The surface of bacterial shikimate kinase that this nanobody covered was mostly helical, with exposed leucines set among lysine, glutamine and asparagine side chains and smaller contributions from loops and a strand. All structures and binding outcomes described here came from computation, and none was measured.

Target sequence: MSLKYKRITLIGMSGVGKTTFGKELAKQESYTFIDTDLLIEKQLHSKIKPYIKKYGEKNFKALEENTILNLPIDEHTIISTGGSVIYSENAMNYLKKESTIVYLKDSLKNIKNRIKDFNKRGLIMGNHDSLESLYNERRKYYENYADITINYPDFFSISKILHTITSHLS

Starting nanobody: EVQLVESGGGLVQPGGSLTLSCAASGSKYLIYWMAWYRQAPGKKRELVAGIDFLGIAVYADSVKGRFTISRDNAKNSVYLQMNSLRAEDTAVYYCAVIESGPLFDVHWGQGTLVTVSS

Predicted structure:
Amino acid sequence: MSLKYKRITLIGMSGVGKTTFGKELAKQESYTFIDTDLLIEKQLHSKIKPYIKKYGEKNFKALEENTILNLPIDEHTIISTGGSVIYSENAMNYLKKESTIVYLKDSLKNIKNRIKDFNKRGLIMGNHDSLESLYNERRKYYENYADITINYPDFFSISKILHTITSHLS
Amino acid sequence: EVQLVESGGGLVQPGGSLTLSCAASGSKYLIYWMAWYRQAPGKKRELVAGIDFLGIAVYADSVKGRFTISRDNAKNSVYLQMNSLRAEDTAVYYCAVIESGPLFDVHWGQGTLVTVSS
């Protein structure tokens, strides 16, 4: 099965599996896979969360924006983005121009369950003090930027979610 | 297979200047990112300045306005002009590059010592 889109950018909350499913989809379809958070961590030689704690969210947002604006997006590329990328209008406009934006959407309940073990590991909260508040705000941005929204099925299975994603993009 | 040759370190007085140079060879892919990192005794290695293929640079807050990074894509070389040096700039400085191949592999130089002392 071949994908309909040559350049794909995955957006969505931390905990929806953008990196996991993006990697598996890229492997399955022989696409190049880029995780912008992992690339930034290589550039920093640091995890994102400690960097933000030391230097602030503004500095991270600027680095993220610059990284994305100069990302070489070739044909047959899948890009996984950080959850807060939607706050950079310049980065999102570039990604929209150069690729198809795919929002991987799951319920707050399911994200809560997956994130409990990873709370504060790189999740940018901004002024929010709860995951629910953050989820509700970000969902509006993701939906506004997305060319395609993929709702995860009601029950969780890695293979079923991957199949759902593949089917929407084929 | 990517090899990095660093030069330009040494001893300098406070307020002085140094230029670090690093040349990369043997890359099979575009060198997407070139950067200088530093590690002072007892500290973690940290980004000082980095520059992407299009020439967009980022700087650590502690060096903004004093250091300037640049790159020459034809020579696969990166330079760090360090001005108004301070004692806290004393560290081993490492050149690193990221290739734009499928894995975004990182390659590190051996390091060059910069000592700022009177």

Residues were numbered sequentially along each chain, without an antibody numbering scheme. In the starting design, the first to serve as the current lead, CDR3 lay against target I34, L39, K42 and Q43. CDR1 reached target L39, Q43, T67 and P72, CDR2 met target N70, and the framework added contacts around target H45 and K54.

The first design carried I98L in CDR3, and its predicted binding was far worse than that of the current lead. Binder I98 had rested against target L39, K42 and Q43, whereas the leucine variant could not be placed reliably on the target. The two side chains are alike in size and hydrophobicity, so the site probably depended on the shape of isoleucine, which branches closer to the backbone.

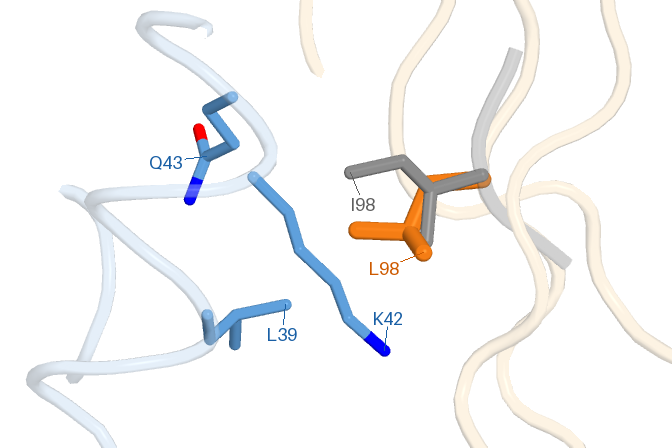
The I98L site, with the old side chain in gray, the new one in orange and target L39, K42 and Q43 in blue. Throughout, dashed lines are the polar contacts of just the one model drawn; some don't hold up in repeat predictions, and the text doesn't count them.

Against the target, the CDR1 variant W33H was predicted to perform far worse than the current lead. Binder W33 had packed against target Q43, and with histidine no dependable binding orientation emerged. The smaller, more polar ring presumably could not replace the broad face that tryptophan offered the glutamine.

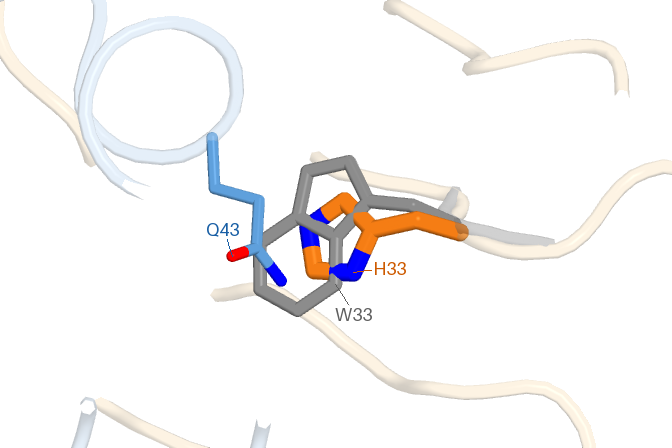
W33H overlaid on the earlier pose, beside target Q43.

Introduced into CDR2 of the current lead, L54A produced a gain in predicted binding. Binder L54 had pressed against target N70, which the alanine only grazed. A bulky hydrocarbon may have been a poor neighbour for that polar amide, covering it without offering a hydrogen bond. The L54A variant became the current lead.

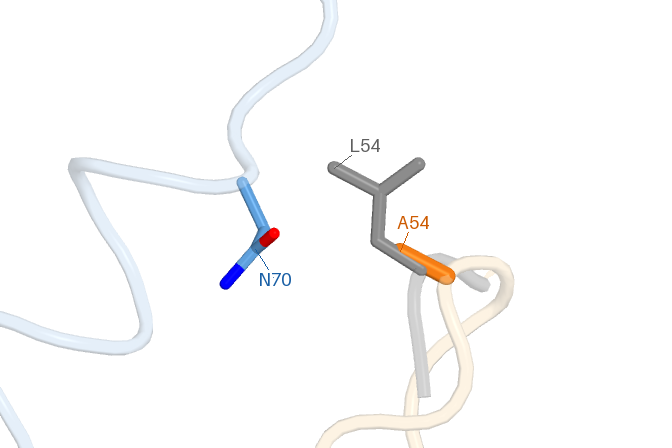
L54A beside target N70.

In the W33A variant of this new lead, the binder's modelled hold on the target was much weaker. The ring that had lain on target Q43 was cut back to a methyl group, and the complex had no trustworthy arrangement. Alanine probably left a gap at the interface, and W33 was retained.

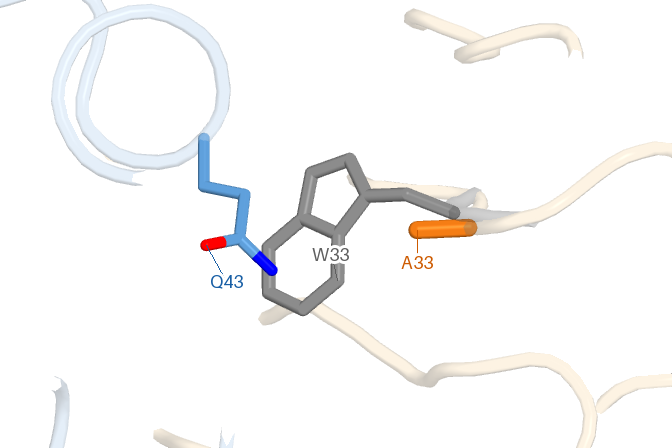
W33A superimposed on the earlier pose, with target Q43.

Judged against the current lead, the W33I variant's computed hold on the target was far looser. Where tryptophan had contacted target Q43, isoleucine gave no convincing placement of the binder. A sizeable hydrophobic group thus seemed insufficient here without the reach and flatness of the indole ring.

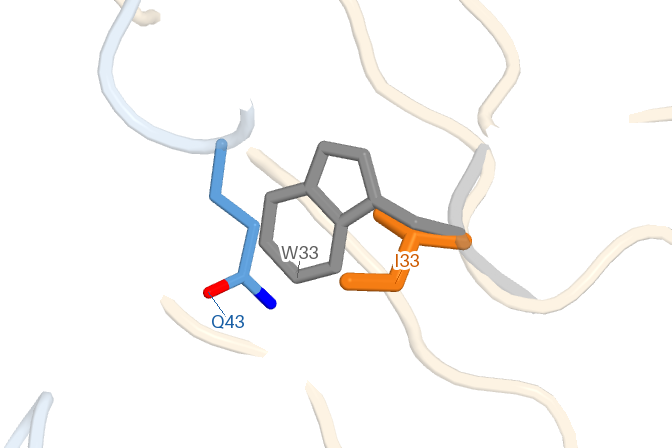
W33I and target Q43, shown in the earlier pose.

When the CDR3 mutation L103G was compared with the current lead, the prediction came out better. Binder L103 had formed a hydrogen bond to target K42 through its backbone, and glycine kept that bond, so the contacts did not explain the gain. Glycine may have eased the loop's conformation or removed an unhelpful exposed side chain. L103G was carried forward with L54A.

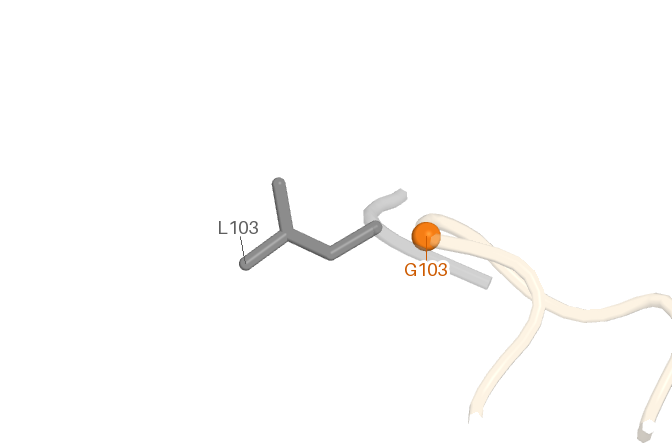
The binder's L103G site in close-up.

The CDR1 variant Y32N was predicted to perform about on par with the current lead. Binder Y32 had packed against target L39, N70 and P72 and formed a hydrogen bond to the backbone of target T67, while asparagine merely brushed N70. Elsewhere, binder W33 gained contact with target L63, and binder K64 formed a hydrogen bond to target N59. These additions may have offset the loss, but the mutation was not kept.

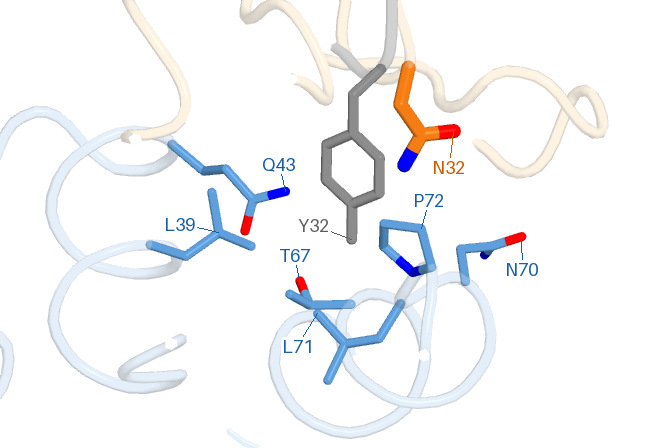
Y32N among target L39, Q43, T67, N70, L71 and P72.

Introduced again, now into the lead carrying both L54A and L103G, W33A produced a large loss in predicted binding. Removing the ring that met target Q43 once more left the binder's position uncertain. The glycine in CDR3 apparently did nothing to relieve the need for tryptophan.

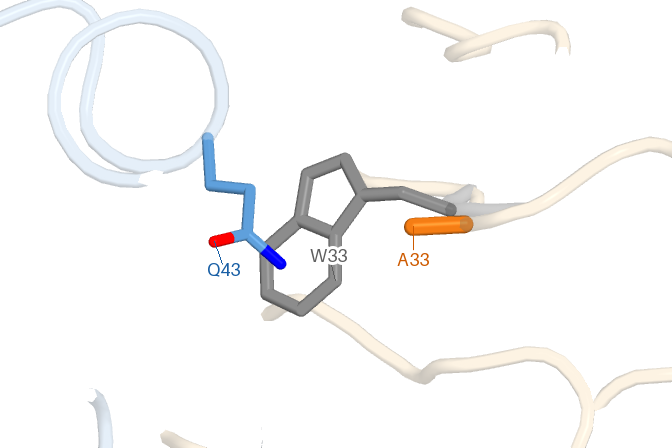
W33A laid onto the earlier design's pose, near target Q43.

In the CDR2 variant V58E, the binder's computed hold on the target was much weaker than the current lead's. Binder V58 had made only light contact with target L63, yet glutamate yielded no reliable complex. Placing a charge beside a leucine probably cost hydration without supplying a polar partner in return.

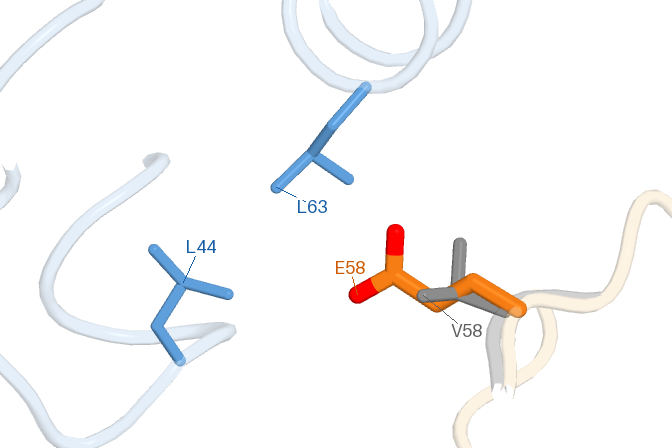
V58E overlaid on the earlier pose, with target L44 and L63.

Relative to the current lead, the W33Y variant's predicted grip was far looser. Tyrosine offered a large aromatic substitute for the tryptophan lying on target Q43, but no well-defined binding mode resulted. This suggested that the size and shape of the fused rings mattered beyond aromatic character alone.

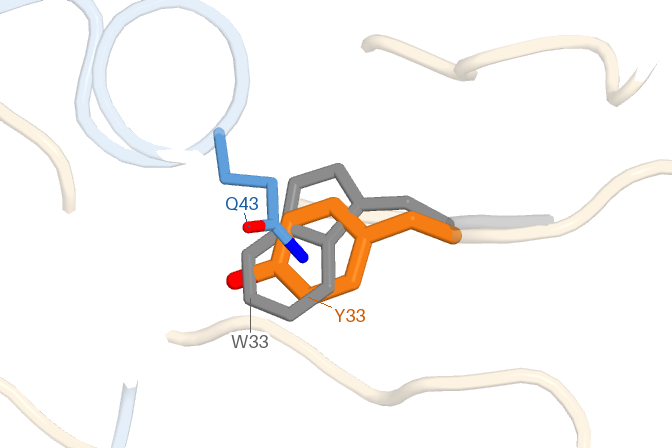
W33Y beside target Q43, shown in the earlier pose.

For Y32Q versus the current lead, predicted binding was roughly equivalent. The tyrosine's packing against target L39, N70 and P72 and its hydrogen bond to target T67 disappeared, and glutamine made no lasting contact in their place. The contacts did not explain this tolerance, although together with Y32N it implied that binder Y32 contributed less than its many neighbours suggested. The lead kept its tyrosine.

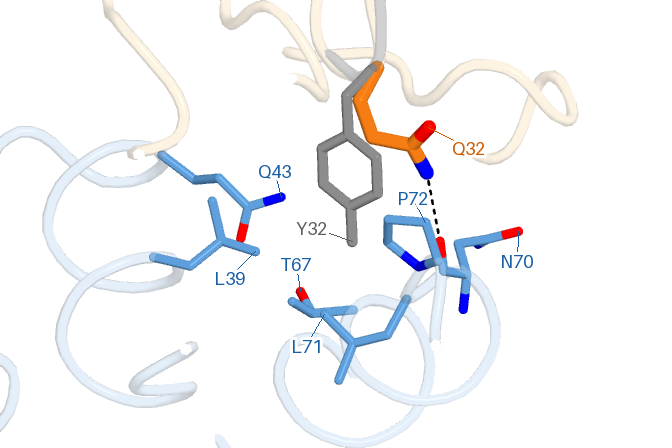
Y32Q with target L39, Q43, T67, N70, L71 and P72.

Against the target, the CDR2 variant D52N was predicted to perform better than the current lead. Binder D52 had formed a hydrogen bond to target N70, whereas asparagine only skimmed target N66 and N70. Meanwhile, binder W33 gained packing against target L63. A neutral amide may have been cheaper to bury than a carboxylate, and it may have let the tryptophan settle more fully. D52N joined L54A and L103G in the current lead.

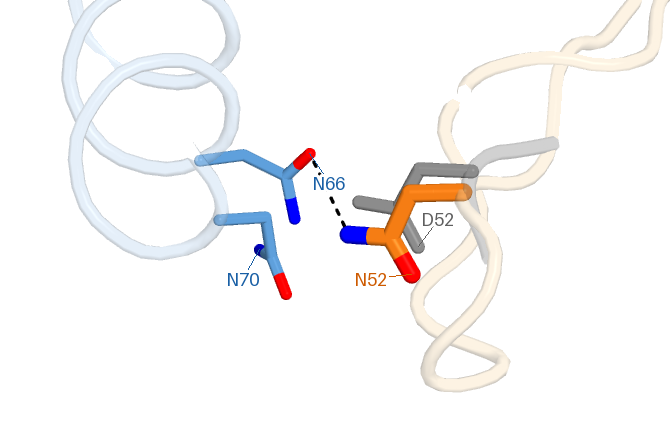
D52N beside target N66 and N70.

Placed in this updated lead, W33H produced a large loss in modelled binding. Binder W33 now spanned target Q43 and L63, and histidine again left the nanobody without a dependable position. As before, the smaller ring probably could not fill the space that tryptophan occupied.

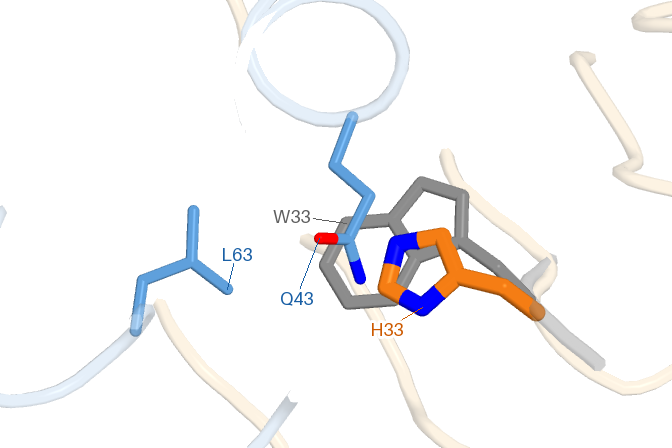
W33H superimposed on the earlier pose, with target Q43 and L63.

In the CDR3 variant S100P, the binder's predicted hold was much weaker than the current lead's. Binder S100 had lightly touched target P72. Proline made no consistent target contact, and binder W33 lost its packing against target L63. Because proline restricts the backbone and lacks an amide hydrogen, it may have reshaped the loop and disturbed contacts beyond its own position.

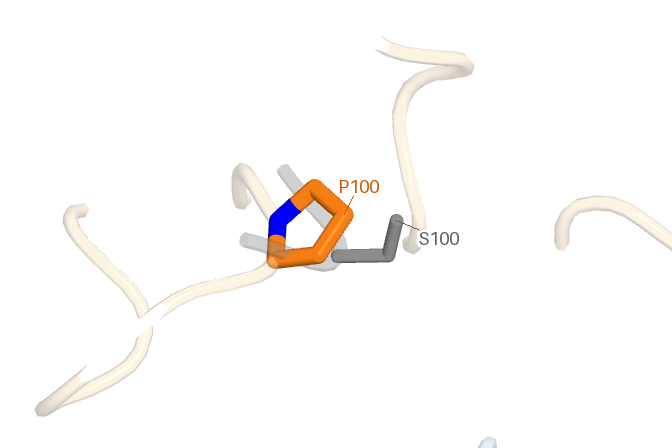
The binder's S100P site in close-up.

Judged against the current lead, the I98F variant's computed hold on the target was far looser. The binder shifted, and phenylalanine lay against target N70 instead of the isoleucine's partners, L39, K42 and Q43. Binder Y32 also lost its contacts with target L39, T67 and P72. The ring probably did not fit the original site, consistent with the shape preference suggested by I98L.

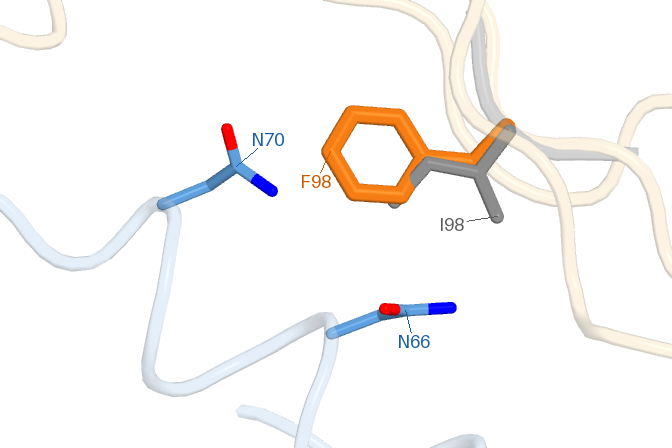
I98F with target N66 and N70, the old binder laid onto the new pose.

The best design overall combined D52N, L54A and L103G. It was predicted to bind far better than the starting nanobody, and its interface was modelled with confidence.

Final sequence: EVQLVESGGGLVQPGGSLTLSCAASGSKYLIYWMAWYRQAPGKKRELVAGINFAGIAVYADSVKGRFTISRDNAKNSVYLQMNSLRAEDTAVYYCAVIESGPGFDVHWGQGTLVTVSS

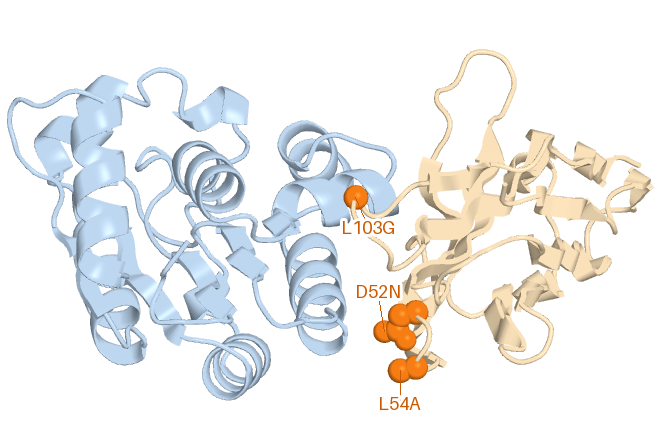
The whole final complex, with the target in pale blue, the binder in pale orange and side chains that differ from the start as orange spheres.

On this target, the predictions favored a binder with tryptophan at position 33, spread across target Q43 and L63, and isoleucine at 98, fitted against target L39, K42 and Q43. Every replacement tried at either position was predicted to bind far worse. Around them, the backbones of binder G103 and F104 formed hydrogen bonds to target K42, and the F104 ring covered target I34 and L39. In the framework, binder Y37, R45 and W108 gathered around target H45, binder E46 paired with target K54 and Y55, and binder D61 bonded to target N59. F104 and these framework residues were never varied, so their importance remained untested.

The predictions also favored modest, uncharged binder side chains facing target N70, namely asparagine at 52 and alanine at 54, along with glycine at 103. Binder position 32 accepted tyrosine, asparagine or glutamine about equally. Besides changes to W33 and I98, the mutations to avoid were glutamate at binder position 58, beside target L63, and proline at 100 in CDR3, both predicted to be very costly even though the residues they replaced had scarcely met the target.